# Fitting an antibody to the helical face of a carrier domain

An exposed hydrophobic patch bordered by charges poses a double problem. A binder has to cover the greasy side chains closely enough to exclude water, while leaving the nearby charged groups either solvated or paired. The target here, a carrier domain-containing protein from Burkholderiales, presented such a site: a helical face rich in leucine and phenylalanine, edged with acidic and basic residues.

Target sequence: MTNLITDPPQLAAEVRAIAAGVLEIDADAVDTGKSLRDQGLDSLKLLFLIDALESRFDVRLVGENLGPNDFRSVDSICRLLGGDHADHA

The starting binder, an antibody Fv: VH: EVQLVQSGAEVKKPGESLKISCKGSGYSKRRYTIGWVRQMPGKGLEWMGIITSQHLKTRYSPSFQGQVTISADKSISTAYLQWSSLKASDTAMYYCARNFFSRRGEPQKEYWGQGTLVTVSS VL: QSVLTQPPSVSGAPGQRVTISCTGSSSNMGGDDDVHWYQQLPGTAPKLLIYGDNKRASGVPDRFSGSKSGTSASLAITGLQSEDEADYYCQSLNLLKYYYVFGGGTKLTVL

The two are predicted to dock like this:
């Protein structure tokens, strides 16, 4: 499965790049621990972010236990994608 | 000069299927979403769901999940809302709205169709 | 079934200031949630007035303004005019399920 990420640094780099594209800043400028809202994310951009993450990683990012903290930061998204919360295709 | 033109009014009976459309005019290379909004006679706006232009991913309000299907044909810039079996309670005005991905520093660009009146009665 | 609460109606005289409130919860109007405001004139499609809590959409006069504090948002209209008579809706993202919700709407009457 070409969509599976087993390397945590690779996952973080890819999520950071996706977030950067939605925020329209360089990937180097994305703080992975800081709130994405504080870095320019708004509600419409959140939908674009989820769209890109679902497409890149071939997952569904909906579920009974998903909440606002799961998408707060790049680090939060990485924990979501590396754990059991994402609905894998 | 981006405009959304919705298909014409529909008069249907319960149990019939229906597919209404929302076509964008004017050219844009930007990513966008198409949202669908219901307004029952004399009532407020209800957000039904959304589809993304790039990957055609959908999200639905819980009230509409399983009740309608949102789809799109990217090649003709058209989004659709469909019912497999209409109910009298589906009588409403249906609007589509297109939101373009906003570049840094640009205001949000949101465009609405004129609405499609759907009447479902015996 | 609106999770955002608006007063059903407000009124004001021409030239006055009116405000329309929109109250939600931490799950749909917390610090991370945007609030949008829409105007719907009779017989027309809704029109975006305010996005991102306090930013005016293109072509919207500066007498319309938005604000948000805690789990409440407000639309203010100053210099009220007869053409402002319309229905007004707030909208926010429900973060638990990642979908938008509208408020119940407020009918503004210009006396």
């Amino acid at each position: 499965m070409t969509n599976l990420i087993t390397d945590p640094p690779q996952l973080a780099a890819e999520v950071r790049a996706i977030a950067a594209g939605v925020l329209e800043i360089d990937a180097d400028a994305v703080d992975t621990g800081k709130s994405l809202r504080d870095q320019g994310l708004d509600s419409l951009k959140l939908l674009f972010l989820i769209d890109a993450l679902e497409s890149r990683f071939d997952v569904r990012l909906v579920g009974e236990n998903l909440g606002p903290n799961d998408f707060r930061s790049v680090d939060s998204i990485c924990r979501l994608l590396g754990g059991d919360h994402a609905d894998h295709a | 000069e981006v405009q959304l033109v919705q298909s014409g009014a529909e008069v249907k009976k319960p149990g019939e299927s229906l597919k209404i459309s929302c076509k964008g005019s004017g050219y844009s290379k930007r990513r966008y979403t198409i949202g669908w909004v219901r307004q029952m006679p004399g009532k407020g706006l209800e957000w039904m769901g959304i589809i993304t232009s790039q990957h055609l991913k959908t999200r639905y309000s819980p009230s509409f999940q399983g009740q309608v299907t949102i789809s799109a044909d990217k090649s003709i810039s058209t989004a659709y809302l469909q019912w497999s079996s209409l109910k009298a309670s589906d009588t409403a005005m249906y609007y589509c709205a297109r939101n373009f991905f906003s570049r840094r520093g640009e205001p949000q660009k949101e465009y609405w169709g004129q609405g499609t009146l759907v009447t479902v009665s015996s | 079934q609106s999770v955002l609460t608006q007063p059903p109606s407000v009124s004001g005289a021409p030239g006055q200031r009116v405000t329309i409130s929109c109250t939600g919860s931490s799950s749909n109007m917390g610090g991370d949630d945007d609030v949008h405001w829409y105007q719907q004139l009779p017989g027309t499609a809704p029109k975006l007035l305010i996005y991102g809590d306090n930013k005016r959409a293109s072509g919207v006069p500066d007498r319309f303004s938005g604000s948000k504090s805690g789990t409440s948002a407000s639309l203010a209209i100053t210099g009220l005019q007869s053409e402002d008579e319309a229905d007004y809706y707030c909208q926010s993202l429900n973060l638990l399920k990642y979908y938008y919700v509208f408020g119940g709407g407020t009918k503004l009457t210009v006396l």

HC and LC mark residues of the binder's heavy and light chains, numbered sequentially along each chain and not by an antibody scheme. All structures and binding outcomes came from computed models of the complex, with nothing measured. Each variant was made from the running best and compared with it.

## 1. HC Gln54Val

HC Gln54Val, in CDR-H2, was predicted to weaken binding. The glutamine had only grazed target Asp51, and the valine variant could not be placed reliably on the target. So faint a contact did not explain the loss, and the starting design remained the running best.

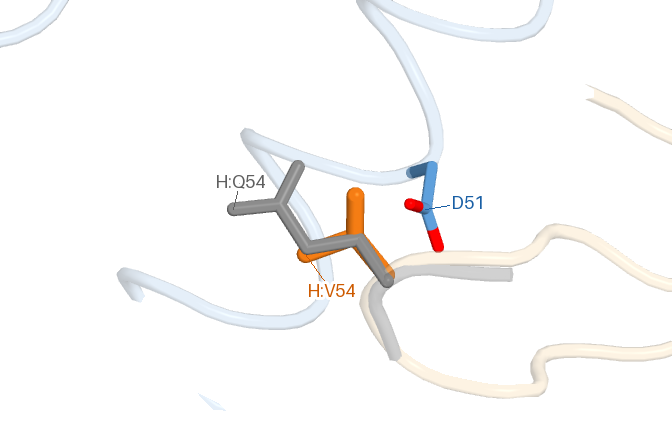
HC Gln54Val near target Asp51, with the old side chain in gray, the new one in orange and the target in blue. These views use one predicted model apiece and draw its polar contacts as dashes; some don't hold up in repeat predictions, and the text doesn't count them.

## 2. LC Gly31Asp

The predicted effect of LC Gly31Asp, in CDR-L1, was neutral. Glycine had brushed target Arg37, but the aspartate found no lasting partner despite its complementary charge. Elsewhere, LC Leu95 lost contact with target Pro68. The edit was not kept.

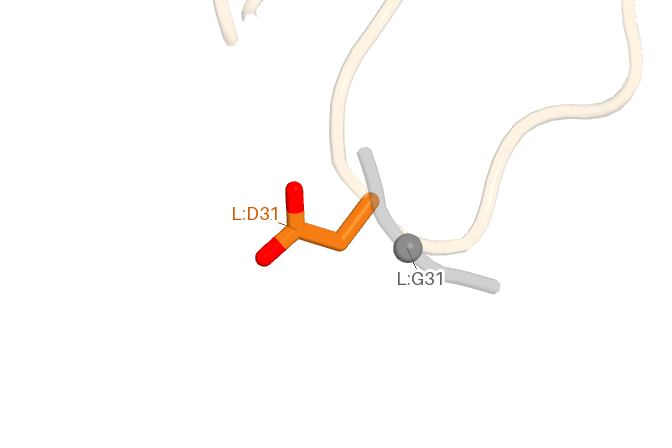
LC Gly31Asp, with no target residue near enough to be drawn.

## 3. LC Tyr98Phe

LC Tyr98Phe, in CDR-L3, left predicted binding about the same. Both rings rested against target Leu46, Ile50 and Phe71, suggesting that the hydroxyl added little at this hydrophobic patch. The running best kept its tyrosine.

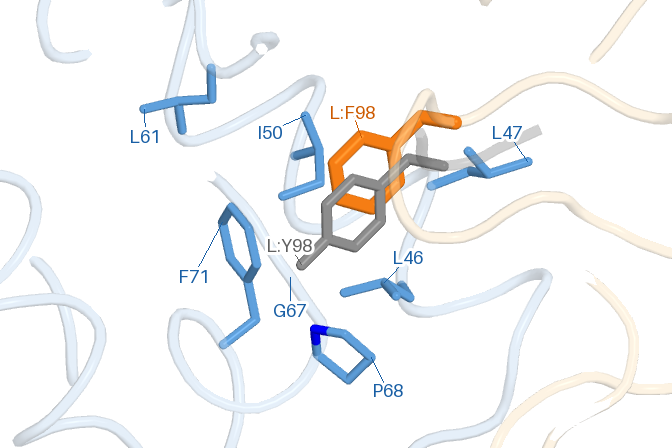
LC Tyr98Phe among target residues including Leu46, Ile50 and Phe71.

## 4. HC Gln54Val, HC His55Phe and LC Tyr98Leu

The variant combining HC Gln54Val, HC His55Phe and LC Tyr98Leu was expected to bind about as well as the running best, and was set aside. In CDR-H2, HC Val54 met target Phe48, while HC Phe55 lay against target Ala52 and Ser55 without the histidine's hydrogen bond to that serine. LC Leu98 still touched target Ile50 but exchanged Leu46 and Phe71 for Leu47 and Val62. Gains and losses may have cancelled.

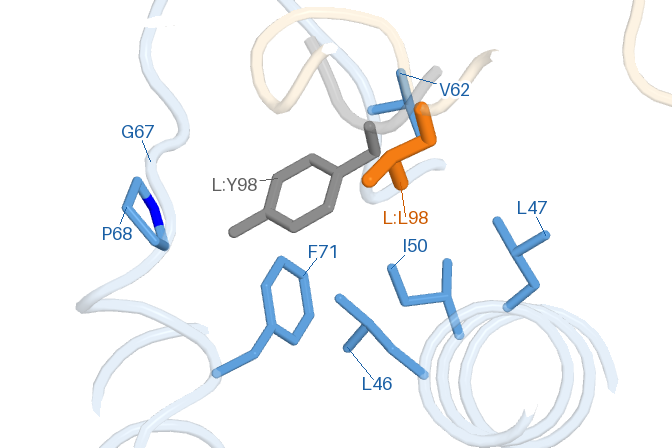
LC Tyr98Leu with target residues including Leu46, Leu47, Ile50, Val62 and Phe71.

## 5. HC Arg31Phe

In CDR-H1, HC Arg31Phe had a strongly negative predicted effect. The arginine had lain against target Phe48, and the variant yielded no dependable model of the complex. A rigid ring may have been unable to fit where a flexible chain could.

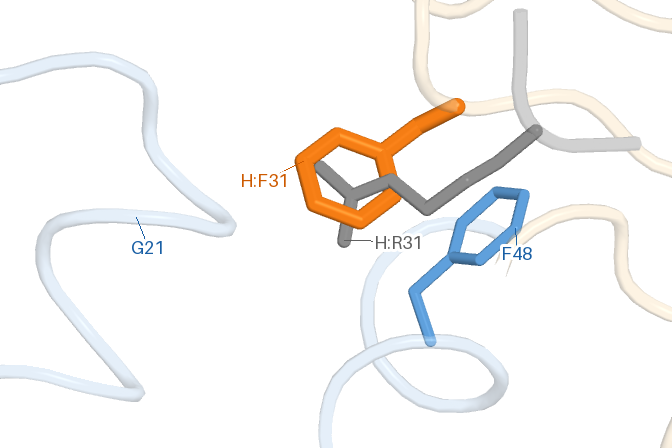
HC Arg31Phe beside target Gly21 and Phe48.

## 6. HC Ser102Trp, LC Asp34Asn and LC Leu95Met

Together, HC Ser102Trp, LC Asp34Asn and LC Leu95Met were predicted to weaken binding greatly. LC Asp34, in CDR-L1, had formed a salt bridge with target Arg37 and hydrogen bonds with Ser43. LC Leu95, in CDR-L3, had touched target Pro68, and HC Ser102, in CDR-H3, had skimmed target Glu24 and Lys45. The variant's placement was uncertain. Lost charge or added bulk could have been responsible, but no edit was isolated.

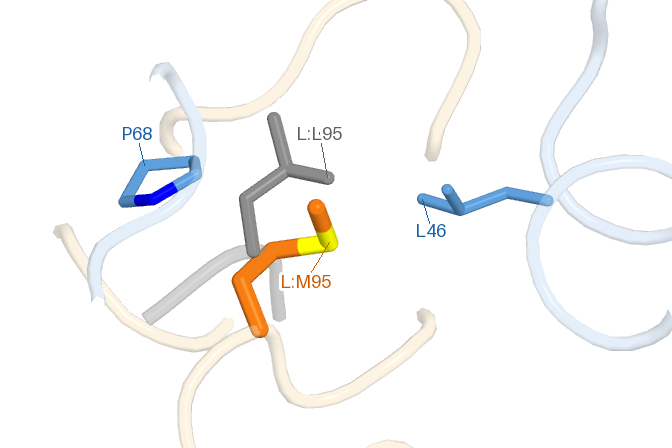
LC Leu95Met near target Leu46 and Pro68.

## 7. HC Tyr32Phe

HC Tyr32Phe, in CDR-H1, made no appreciable difference to predicted binding and was not kept. Either ring only just reached target Phe48. Other residues gained packing against target Leu44 and Phe48, while hydrogen bonds to target Ser55 and Glu24 disappeared, possibly an even trade.

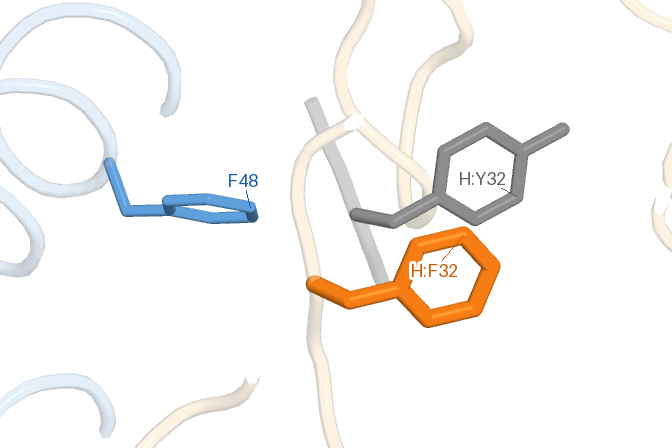
HC Tyr32Phe next to target Phe48.

## 8. HC Arg59Lys, LC Gly31Thr and LC Leu95Val

The combined predicted effect of HC Arg59Lys, LC Gly31Thr and LC Leu95Val was neutral. HC Lys59, in CDR-H2, preserved the salt bridge to target Glu54 and also reached Val62, so either cation seemed able to pair with that acid. LC Thr31 made no persistent contact, and LC Val95 met target Ser43, Leu46 and Leu47 in place of Pro68. LC Asp34 and LC Leu93 lost contacts with target Ser43. The running best stood.

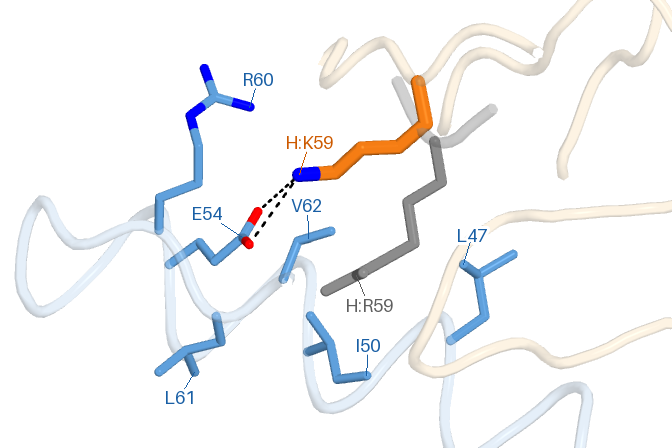
HC Arg59Lys with target residues including Glu54 and Val62.

## 9. HC Arg31His

With HC Arg31His, the design was expected to be a weaker binder. Where arginine had leaned on target Phe48, histidine gave no trustworthy bound arrangement. Alongside the phenylalanine result, this suggested that rings fitted poorly here.

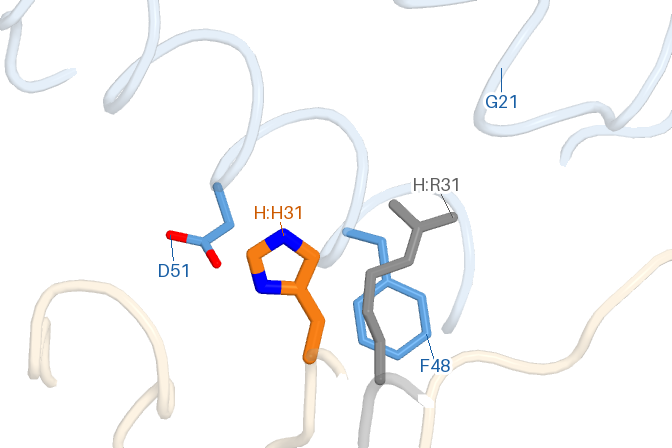
HC Arg31His with target Gly21, Phe48 and Asp51.

## 10. HC Arg31Asn

Predicted binding was essentially unchanged by HC Arg31Asn. Asparagine gave up the contact with target Phe48 and formed no stable replacement. That contact therefore appeared dispensable, and the rings had more likely suffered from their own shape than from the absence of arginine. Arginine stayed in the running best.

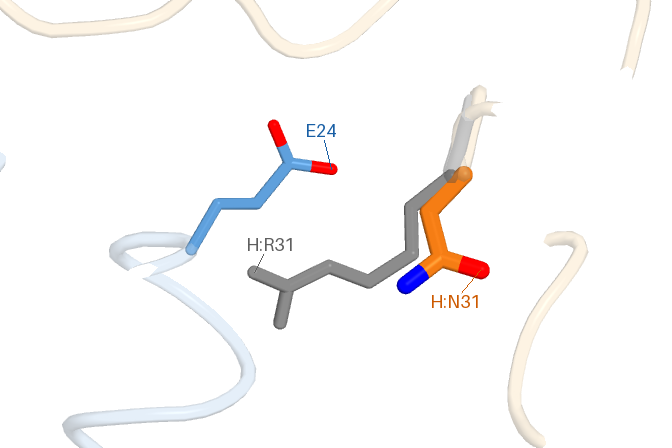
HC Arg31Asn near target Glu24, with the old binder superimposed on the new pose.

## 11. HC Arg103Asn, HC Arg104Leu and LC Leu93His

HC Arg103Asn and HC Arg104Leu in CDR-H3, with LC Leu93His in CDR-L3, had a negative predicted effect. HC Arg104 had hydrogen-bonded to the backbone of target Leu23 and, through its own backbone, to Glu24, which HC Arg103 lightly touched. LC Leu93 had sat against target Ser43. No convincing complex emerged. Removing positive charge near an acid may have hurt, though the edits could not be separated.

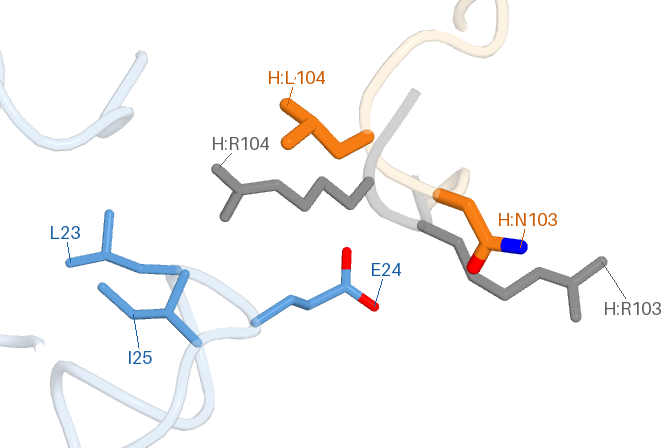
HC Arg104Leu and HC Arg103Asn near target Leu23, Glu24 and Ile25, with the variant superimposed on the earlier design's pose.

## 12. HC Thr33Ala

HC Thr33Ala, in CDR-H1, was predicted to strengthen binding, and this variant became the running best. Alanine retained the threonine's contact with target Phe48. Around it, HC Arg30 and HC Arg31 gained salt bridges to target Glu24 and HC Thr52 settled against Phe48, although losses included the hydrogen bond from HC His55 to target Ser55. The smaller side chain may have let the loop seat more favorably.

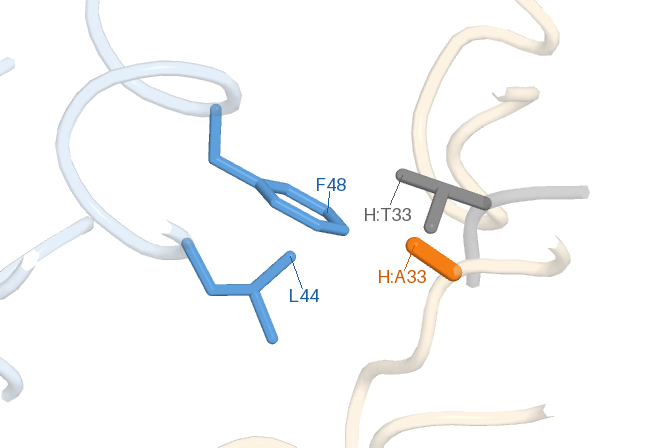
HC Thr33Ala beside target Leu44 and Phe48.

## 13. HC Ala33Arg

At the same position, HC Ala33Arg was expected to give a much weaker binder. Alanine had fitted against target Phe48, whereas the arginine variant could not be positioned with confidence. A long, charged side chain probably suited neither the available space nor the hydrophobic surface. Alanine was retained.

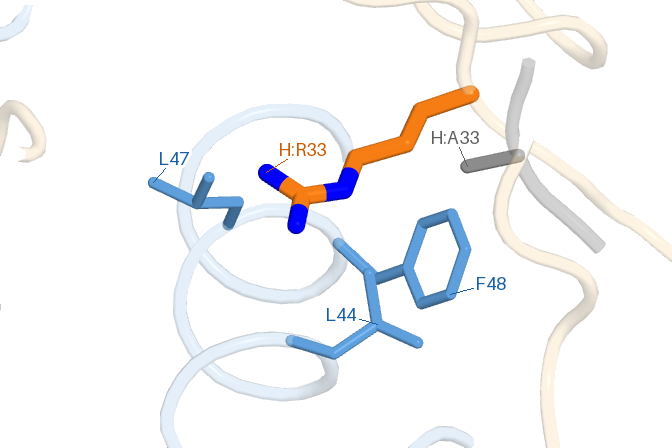
HC Ala33Arg with target Leu44, Leu47 and Phe48.

## 14. HC Asn99Lys

The predicted effect of HC Asn99Lys, in CDR-H3, was strongly positive, and the edit joined HC Ala33 in the running best. Both asparagine and lysine made only glancing contact with target Leu44, so the local contacts did not explain the gain.

Farther away, HC Arg59 gained a salt bridge to target Asp51, HC Arg31 met target Phe48 and HC His55 met target Ala52. HC Ala33 lost its contact with Phe48, and LC Tyr100 its hydrogen bond to the backbone of target Leu44. The lysine may have acted indirectly, by changing how the loops sat.

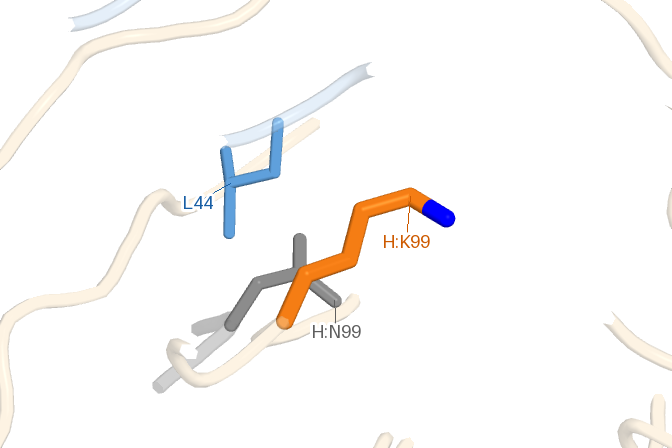
HC Asn99Lys near target Leu44.

## 15. HC Gln54Val, HC Phe100Glu and LC Asp33Ser

Adding HC Gln54Val, HC Phe100Glu and LC Asp33Ser was predicted to strengthen binding, and all three were carried forward. HC Val54 lay against target Phe48, as the glutamine by then did. HC Glu100, in CDR-H3, remained at the fringe of target Leu44, and LC Ser33, in CDR-L1, skirted target Ser43 as well as Arg37. HC Lys99 now packed against Leu44, and hydrogen bonds shifted elsewhere.

No single edit could take the credit. HC Gln54Val alone had been unfavorable in the starting design, so either its effect depended on context or its companions outweighed it.

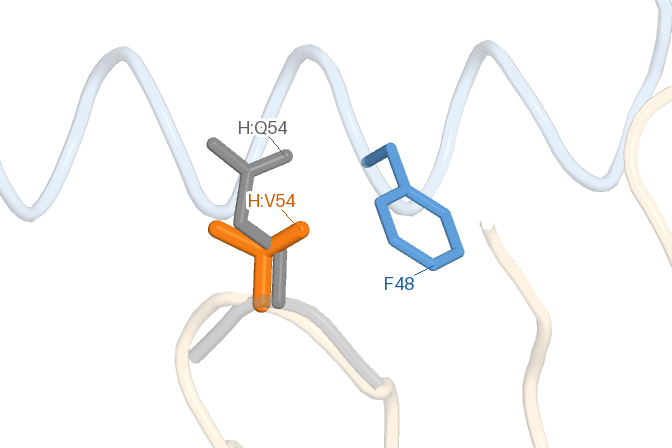
HC Gln54Val beside target Phe48.

## 16. HC Phe101Ile

HC Phe101Ile, in CDR-H3, was predicted to leave binding much as it was and was not adopted. Isoleucine kept the contacts with target Leu44, Lys45 and Phe48 but not Val22, whose backbone gained a hydrogen bond from HC Arg31. Hydrophobic bulk seemed sufficient here without an aromatic ring.

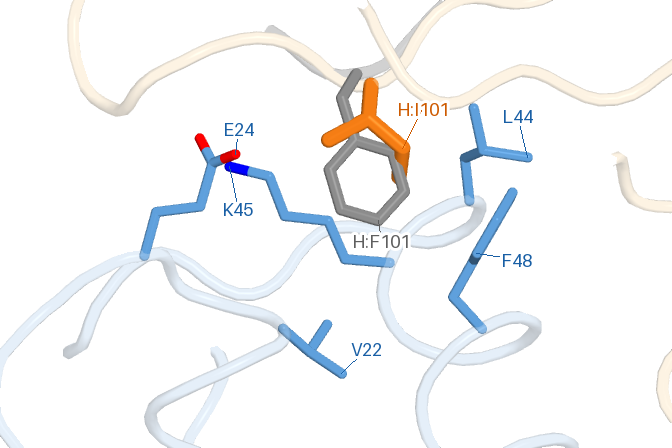
HC Phe101Ile with target Val22, Glu24, Leu44, Lys45 and Phe48.

## 17. HC Lys57Glu, LC Asp32Gly and LC Tyr100Arg

The variant carrying HC Lys57Glu, LC Asp32Gly and LC Tyr100Arg was expected to be a far weaker binder. In CDR-H2, HC Glu57 forfeited the lysine's salt bridge to target Glu54 and put negative charge beside target Asp51. In CDR-L1, LC Gly32 lost the aspartate's salt bridge to target Arg72. In CDR-L3, LC Arg100 hydrogen-bonded to target Ser43 but lacked the tyrosine's packing against Ser43 and Leu47 and its bond to the Leu44 backbone. Each edit plausibly contributed, in unknown proportions.

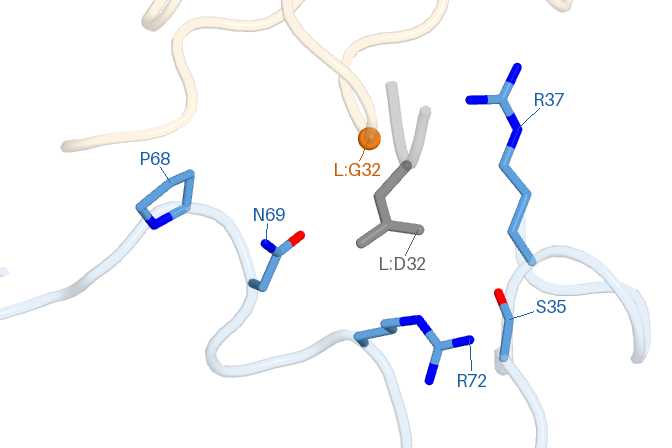
LC Asp32Gly with target residues including Arg37 and Arg72.

## 18. LC Leu96Asn

LC Leu96Asn, in CDR-L3, had a neutral predicted effect and was left out. Leucine had covered target Gly67 and Pro68, while asparagine hydrogen-bonded to the backbone of target Leu66. LC Tyr98 also lost touch with target Leu47. The new polar contact may have offset the lost packing.

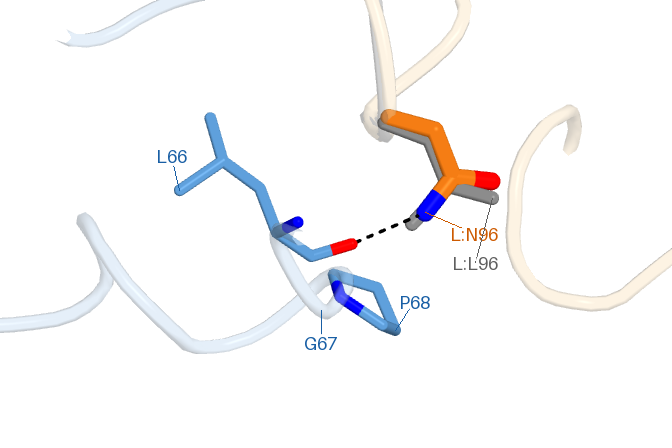
LC Leu96Asn beside target Leu66, Gly67 and Pro68.

## The overall best design

Variant 15 ranked best and was expected to be a far stronger binder than the start. It carried HC Thr33Ala, HC Gln54Val, HC Asn99Lys, HC Phe100Glu and LC Asp33Ser, and its interface was modelled with confidence.

Final sequence: VH: EVQLVQSGAEVKKPGESLKISCKGSGYSKRRYAIGWVRQMPGKGLEWMGIITSVHLKTRYSPSFQGQVTISADKSISTAYLQWSSLKASDTAMYYCARKEFSRRGEPQKEYWGQGTLVTVSS VL: QSVLTQPPSVSGAPGQRVTISCTGSSSNMGGDSDVHWYQQLPGTAPKLLIYGDNKRASGVPDRFSGSKSGTSASLAITGLQSEDEADYYCQSLNLLKYYYVFGGGTKLTVL

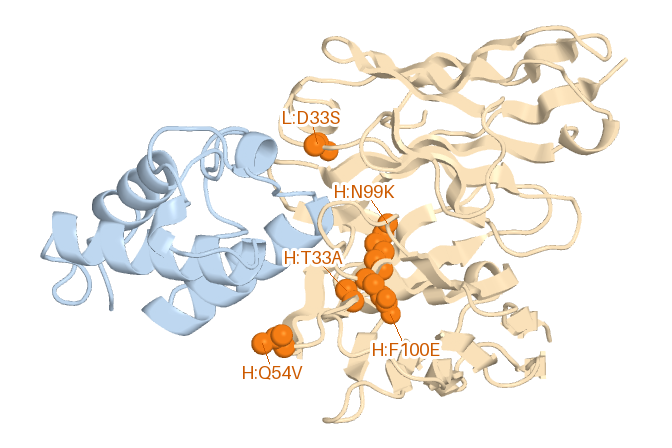
The whole final complex, with the target in pale blue, the binder in pale orange and side chains that differ from the start as orange spheres.

## What this target wants from a binder

The predictions favored hydrophobic cover across the center of the site. HC Phe101 lay over target Val22, Leu44 and Phe48, LC Tyr98 over target Leu46, Leu47, Ile50 and Phe71, and LC Tyr100 over target Ser43 and Leu47. Isoleucine was tolerated at HC 101 and phenylalanine at LC 98. Near target Phe48 and Leu44, the models preferred a small alanine at HC 33 and lysine at HC 99, both apparently for indirect reasons.

Around the rim, they favored complementary charge. HC Arg30 and HC Arg31 paired with target Glu24, while HC Lys57 and HC Arg59 faced target Asp51 and Glu54. LC Asp32 and LC Asp53 paired with target Arg72 and Arg37 respectively, and LC Asp34 hydrogen-bonded to target Ser43.

The predictions argued most directly against phenylalanine or histidine at HC 31 and arginine at HC 33. Less certainly, because those edits came in groups, they also argued against an acid at HC 57, arginine at LC 100, and removing the acids at LC 32 and LC 34.